Scientist: The target is a CheX-like chemotaxis phosphatase protein from Pseudonocardiaceae, with this sequence: MTEALPVPKQVRDVLSDLFNKDVTVNIADVPSADDVSAVAVYTRDPGMTLHGVIGFDLQLAANAAAAMGLVPPGGAEACVEDGELSGLLTDILKEVCNILTVLFTRDGGPHVKFNALYTPAAAITGDIRPHLAALGNRLDLKVDIAGGYKGGMLSVVATP

The starting minibinder is: GYYIWVGDEEFPAAVVMEHKGRLAVRYKNYYLASADGKKKLKDFIKEVLDKNNFKYDEEEVDKVESMSDEEIKELVLKLFKENGAKVIKQ

A model of the two together, with the target as the first chain:
Amino acid sequence: MTEALPVPKQVRDVLSDLFNKDVTVNIADVPSADDVSAVAVYTRDPGMTLHGVIGFDLQLAANAAAAMGLVPPGGAEACVEDGELSGLLTDILKEVCNILTVLFTRDGGPHVKFNALYTPAAAITGDIRPHLAALGNRLDLKVDIAGGYKGGMLSVVATP
Amino acid sequence: GYYIWVGDEEFPAAVVMEHKGRLAVRYKNYYLASADGKKKLKDFIKEVLDKNNFKYDEEEVDKVESMSDEEIKELVLKLFKENGAKVIKQ
């Protein structure tokens, strides 16, 4: 076994606290790379070494940002229909991703930082995309957010 | 894929699924695939069984290296079921 990622309950609790709403999570299959529309990249020192990535399908990306920013569910629906996040929801998703750094933080582990968010799917670079498909240390969740928002897929992947 | 609960835990401890046409087995937050090497997958399966204090025939599991992905899948599911784990396809 390798380095631990958080357990599903810990992810649920972080998301519920972040959104101030009930969140449910369920273990899911590894998603197709084609279903990932936003990727947050996390690095550690020295040298801004890639530590891990968090992948979102479009529906979760839009709804998580909307829930965080108190944007009505219809705002998230519009982004899903458009096939990409609005500028507003992208900025809010960056704040979500910054807080989600805690998912990589462990006692005695390296200092991990949120580096960048890549979205839409076409913006995900070739050096990042293989990490989404890598097996090994990963957690893949179907996430559901209360309050009329829709859920989606979250992948937390630690690099070796 | 197949989701496997050990004991009364809220979340499955293991997942058996297909990834890129090949068998993958997850225990807690770690996946290993038959494409990574069947010897490694065998050793991983034994480690998972041992960590849960599950009983198994070592000679049977040693055959994983010569099994097809489907045979390995059926063996893993059988071993979990024989040791009282709840197995659900989803």

Colleague: All the structures and binding effects here, however believable, are computed rather than measured.

Scientist: What does Tyr30Asn do in the binder? That tyrosine rests against the target's Gly136 and Asn137.

Colleague: It is predicted to be neutral, so the starting design remains our reference. The asparagine hydrogen-bonds to target Asn137, which may offset the lost packing.

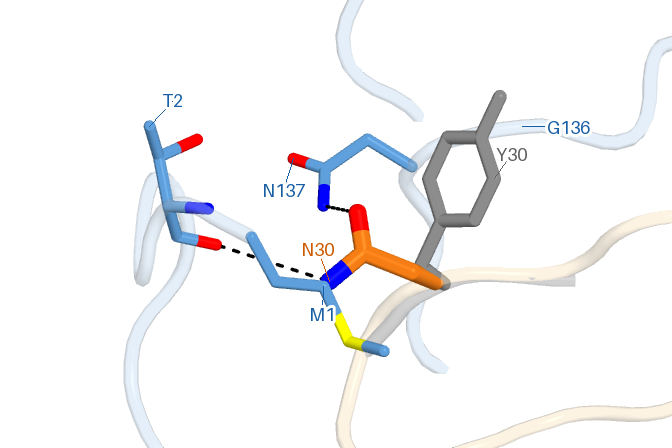
Tyr30Asn near target Gly136 and Asn137, with the old side chain gray, the new one orange and target residues blue. Throughout, dashed lines are the polar contacts of just the one model drawn; the text counts only contacts that most of the models share.

Scientist: And Asn29Gly? This binder loop residue touches target Leu5, hydrogen-bonds to its backbone, and forms a backbone-to-backbone bond with target Arg138.

Colleague: Predicted affinity rises sharply, and this mutant becomes the reference. Only the Arg138 bond survives, and binder Arg26 also loses its packing against target Ile27. Lost contacts don't explain a gain, but glycine allows backbone angles that other residues resist, so it may ease the loop into place.

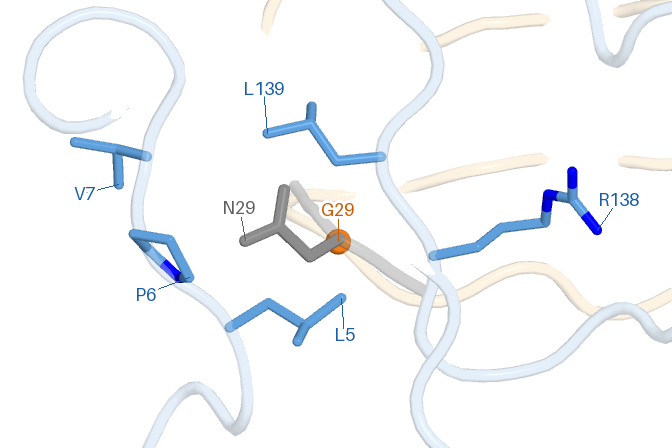
Asn29Gly with target Leu5, Arg138 and Leu139.

Scientist: Binder Glu10, in another loop, forms a salt bridge with target Arg12. What about Glu10Asp?

Colleague: The modelled interface deteriorates badly, and no reliable binding arrangement emerges. Aspartate keeps the charge but is one carbon shorter, so reach may matter here.

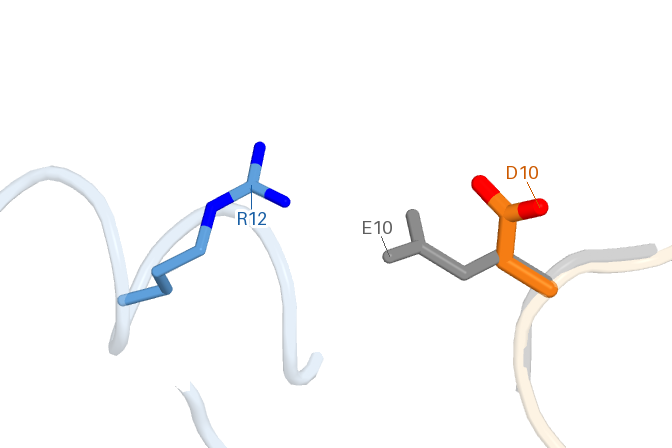
Glu10Asp beside target Arg12.

Scientist: How does His19Ala fare? The histidine, on the binder's second strand, lies against target Val30 and Leu135 and hydrogen-bonds to the backbone of Ala133.

Colleague: It is expected to reduce affinity greatly, leaving the binder's placement uncertain. A methyl group probably cannot cover those hydrophobic residues, and it offers no hydrogen bond.

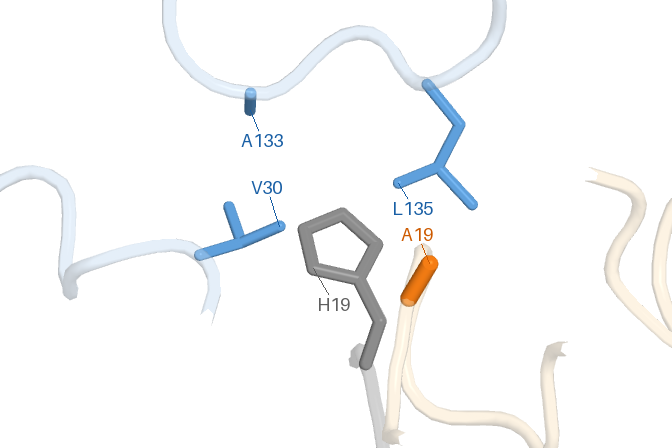
His19Ala overlaid on the reference pose, with target Val30, Ala133 and Leu135.

Scientist: On the binder's first strand, Tyr3 contacts target Ile27 and Ala28 and hydrogen-bonds to both the backbone and side chain of Asp29. What happens with Tyr3Val?

Colleague: Predicted affinity falls steeply, with no dependable model of the complex. Valine suits a strand, but it is short and nonpolar, so it likely cannot engage target Asp29.

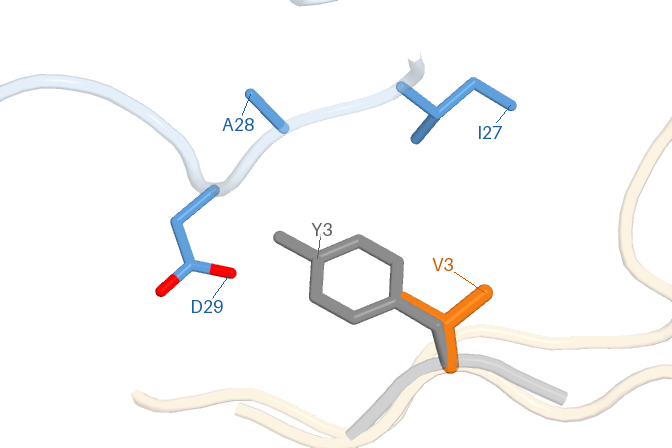
Tyr3Val overlaid on the reference pose, with target Ile27, Ala28 and Asp29.

Scientist: Suppose binder Tyr30, against target Gly136 and Asn137, loses its hydroxyl through Tyr30Phe.

Colleague: Predicted affinity holds about steady, and the reference stays. Phenylalanine keeps both contacts and also touches target Met1. The hydroxyl appears dispensable.

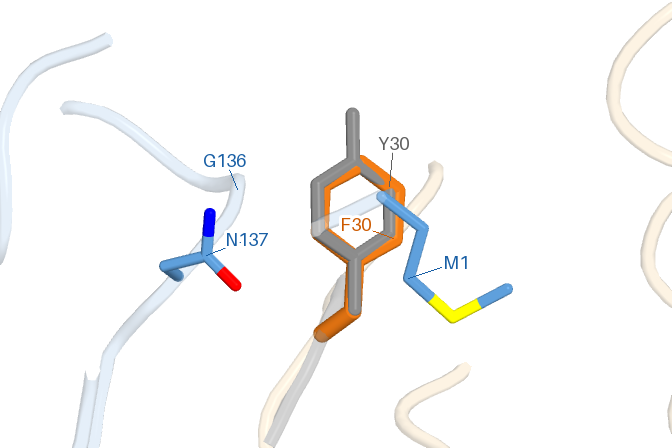
Tyr30Phe with target Met1, Gly136 and Asn137.

Scientist: What about Pro12Val together with Arg26Lys? The binder's loop proline sits against target Ile27, while the arginine only grazes target Ile27, Arg138 and Leu139.

Colleague: The pair is predicted to be strongly deleterious, and the binder has no well-defined position on the target. Losing proline might loosen the loop, or lysine might be a poor stand-in for arginine, but neither substitution can be singled out.

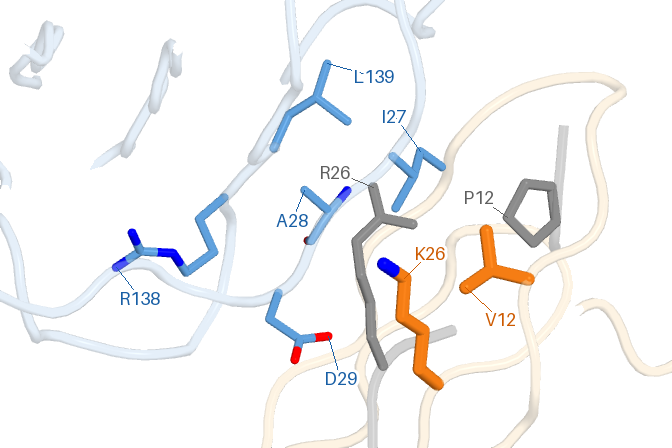
Pro12Val and Arg26Lys overlaid on the reference pose, with target Ile27, Arg138 and Leu139.

Scientist: Binder Gly1 hydrogen-bonds to target Asp29 through its backbone. How does Gly1Arg do?

Colleague: Predicted affinity decreases markedly, and the docking becomes unreliable. A positive charge near aspartate looks attractive, but a large side chain may crowd this spot or disturb the backbone bond.

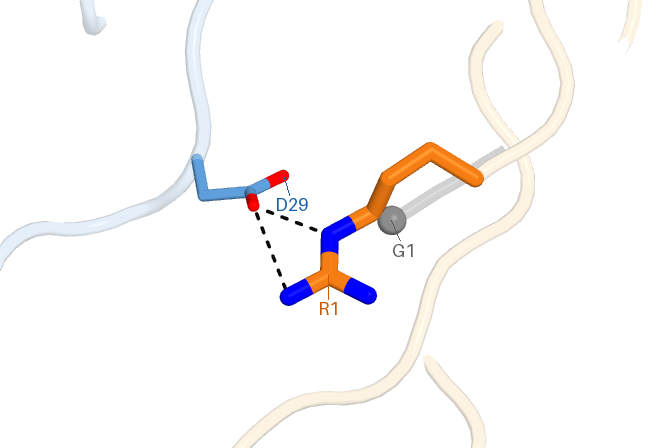
Gly1Arg beside target Asp29.

Scientist: And Phe11Trp? That binder loop phenylalanine nestles against target Pro8, Lys9 and Val25.

Colleague: It is expected to reduce affinity severely, with no convincing bound structure. The site lies between a target helix and strand, and may be too snug for a double ring.

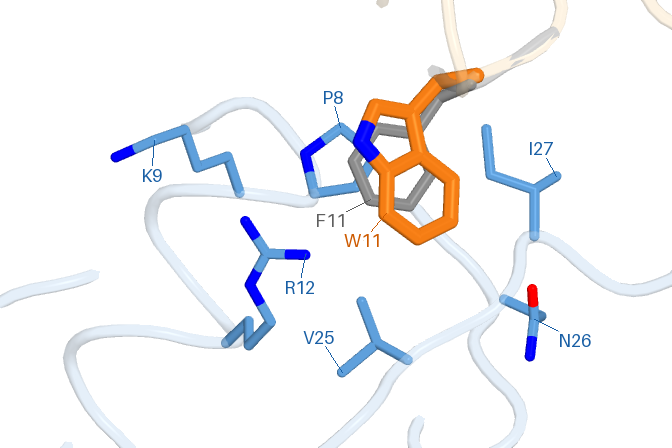
Phe11Trp overlaid on the reference pose, with target Pro8, Lys9 and Val25.

Scientist: What if Tyr30Leu replaces the binder ring lying on target Gly136 and Asn137?

Colleague: The modelled interface is about as good as before, so the tyrosine stays. Leucine touches only Gly136, while binder Arg26 gains a hydrogen bond to the backbone of target Arg138. With asparagine, phenylalanine and leucine all tolerated, this position seems undemanding.

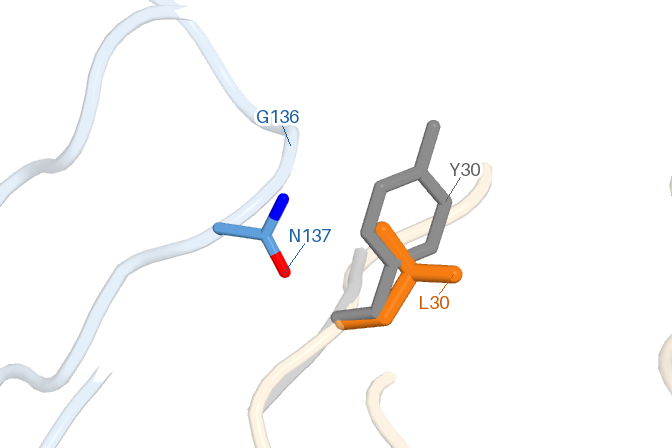
Tyr30Leu with target Gly136 and Asn137.

Scientist: Met17, on the binder's second strand, leans on target Asp29 and Val30. What comes of Met17Phe?

Colleague: Predicted affinity falls a long way, and the complex cannot be modelled with confidence. Methionine can bend to follow a surface, whereas a rigid ring may not fit.

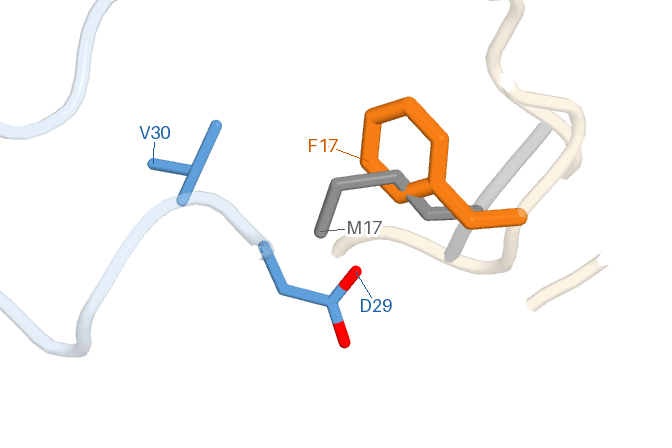
Met17Phe with target Asp29 and Val30.

Scientist: How about His19Tyr, where the binder's histidine meets target Val30, Leu135 and the Ala133 backbone?

Colleague: The modelled interface improves, and this mutant is the new reference. Tyrosine contacts the same two hydrophobic residues and keeps a hydrogen bond to Ala133. Since the partners are unchanged, the gain may come from a larger ring covering them better while still presenting a donor.

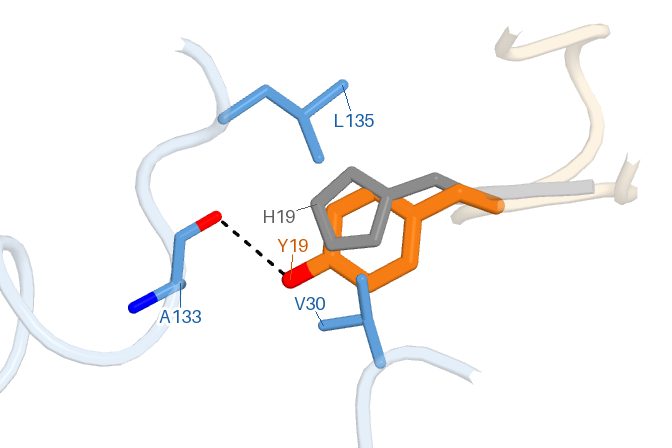
His19Tyr with target Val30, Ala133 and Leu135.

Scientist: What about combining Tyr30Leu with Lys51Glu? Binder Tyr30 still lies on target Gly136 and Asn137, and Lys51, in the binder's helix, only brushes target Met1.

Colleague: Predicted affinity increases, and both substitutions enter the reference. Leucine again touches Gly136, binder Arg26 again bonds to the target's Arg138 backbone, and Glu51 hardly reaches Met1. These contacts don't readily explain the gain. Tyr30Leu alone is neutral in the model, which hints at the charge reversal, but that comparison predates His19Tyr, so neither substitution can take the credit.

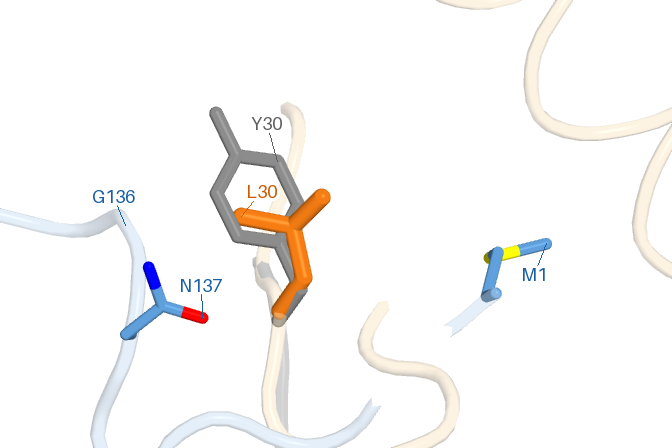
Tyr30Leu with target Met1, Gly136 and Asn137.

Scientist: And Tyr3Arg, replacing the binder tyrosine that contacts target Ile27 and Ala28 and hydrogen-bonds to Asp29?

Colleague: Predicted affinity is essentially unchanged, so the reference keeps tyrosine. Arginine also lies along Ile27 and Ala28, hydrogen-bonds to the Ile27 backbone and forms a salt bridge with Asp29. Taken with the valine result, this suggests the position needs length and a hydrogen-bond donor more than a ring.

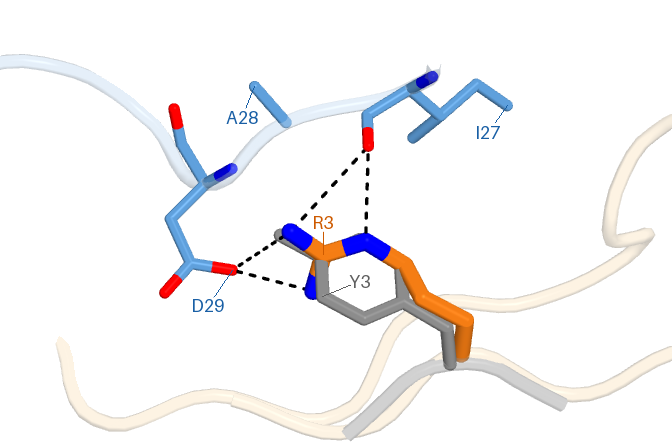
Tyr3Arg with target Ile27, Ala28 and Asp29.

Scientist: Binder Tyr19 covers target Val30 and Leu135 and bonds to the Ala133 backbone. What does Tyr19Trp do?

Colleague: It is predicted to be deleterious. Tryptophan retains the packing but loses the hydrogen bond, perhaps because its donor is misplaced. Histidine and tyrosine both make that bond and both outdo alanine and tryptophan in the predictions, so bulk alone seems insufficient.

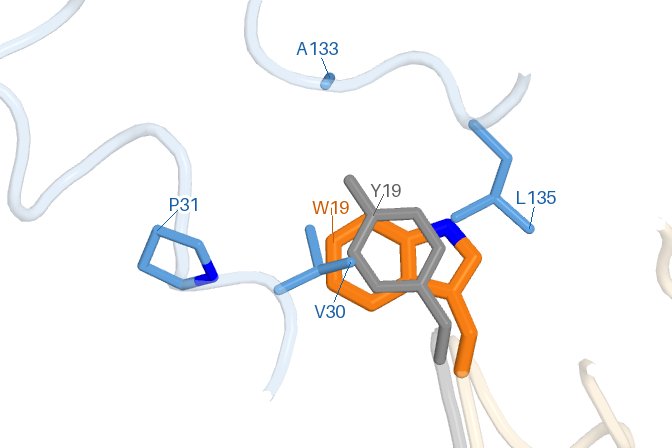
Tyr19Trp with target Val30, Pro31, Ala133 and Leu135.

Scientist: On the binder's fourth strand, Tyr31 presses against target Val30, Leu135 and Arg138, and its backbone bonds to that of Gly136. How does Tyr31Asn fare?

Colleague: The modelled interface deteriorates drastically, leaving no trustworthy placement. Asparagine could in principle keep the backbone bond, so the likelier cause is losing a broad ring against a largely nonpolar patch.

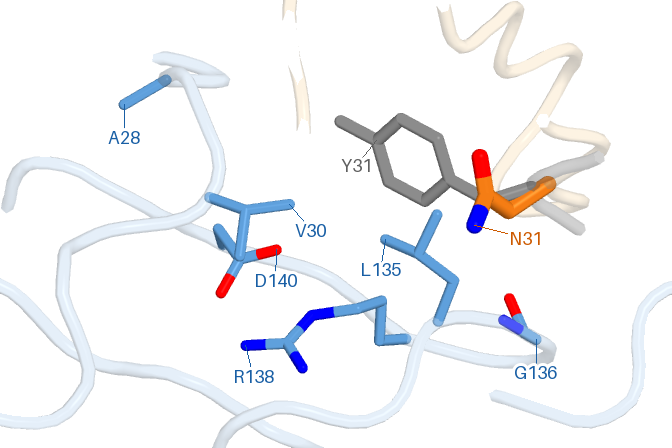
Tyr31Asn overlaid on the reference pose, with target Val30, Leu135, Gly136 and Arg138.

Scientist: Tyr27, on the binder's third strand, touches target Met1. What about Tyr27Pro?

Colleague: Predicted affinity decreases steeply, and no clear binding mode remains. Proline removes the ring, and because it lacks a backbone NH it may also disrupt the strand.

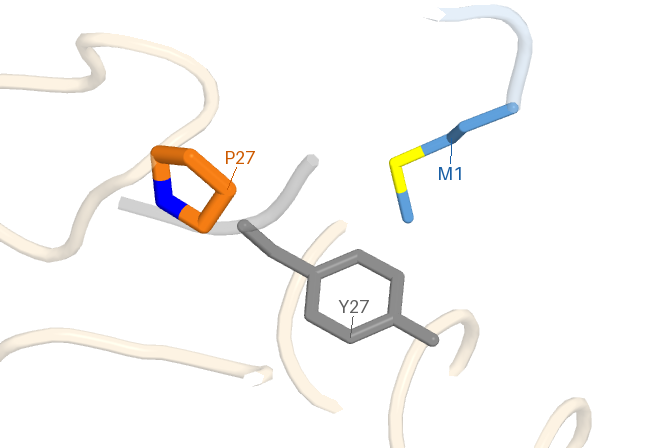
Tyr27Pro overlaid on the reference pose, with target Met1.

Scientist: And Tyr27Val, at that same contact with target Met1?

Colleague: It is expected to reduce affinity substantially. Valine makes no consistent contact with the target, and binder Phe44 loses its packing against Met1 too. Valine is comfortable in strands, so the missing ring is the likely problem shared with proline. It may hold the methionine in place against the binder's helix.

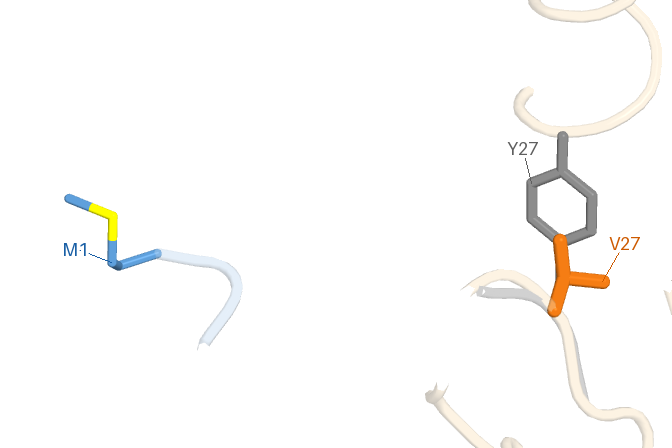
Tyr27Val beside target Met1.

Scientist: Which design comes out best overall?

Colleague: The one carrying Asn29Gly, His19Tyr, Tyr30Leu and Lys51Glu. Its predicted affinity is far above that of the starting design, and its interface is modelled with confidence.

Its sequence is: GYYIWVGDEEFPAAVVMEYKGRLAVRYKGLYLASADGKKKLKDFIKEVLDENNFKYDEEEVDKVESMSDEEIKELVLKLFKENGAKVIKQ

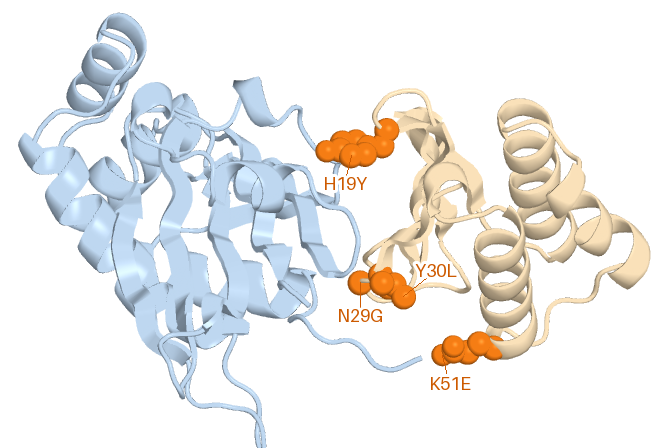
The whole final complex, with the target pale blue, the binder pale orange and side chains that differ from the start as orange spheres.

Scientist: So what does this target want from a binder?

Colleague: The predictions favor aromatic rings matched to three sites. Binder Tyr19 and Tyr31 cover target Val30 and Leu135, with Tyr19 also bonding to the Ala133 backbone. Binder Phe11 fits against target Pro8, Lys9 and Val25. Binder Tyr27, alongside Phe44 and Glu47, holds target Met1.

Around target Asp29, they favor glycine at binder position 1, a long hydrogen-bond donor such as tyrosine or arginine at 3, and a flexible methionine at 17. Glutamate at binder position 10 reaches target Arg12. Glycine is preferred to asparagine at 29, where the binder's backbone bonds to target Arg138, while position 30 accepts varied side chains.

Scientist: And what should a designer avoid?

Colleague: The predictions disfavor small side chains at binder positions 3, 19, 27 and 31, and a shorter acid at 10. They also disfavor extra bulk in the form of arginine at 1, phenylalanine at 17, or tryptophan at 11 or 19. Pro12 and Arg26 are safest kept, though they are only changed as a pair.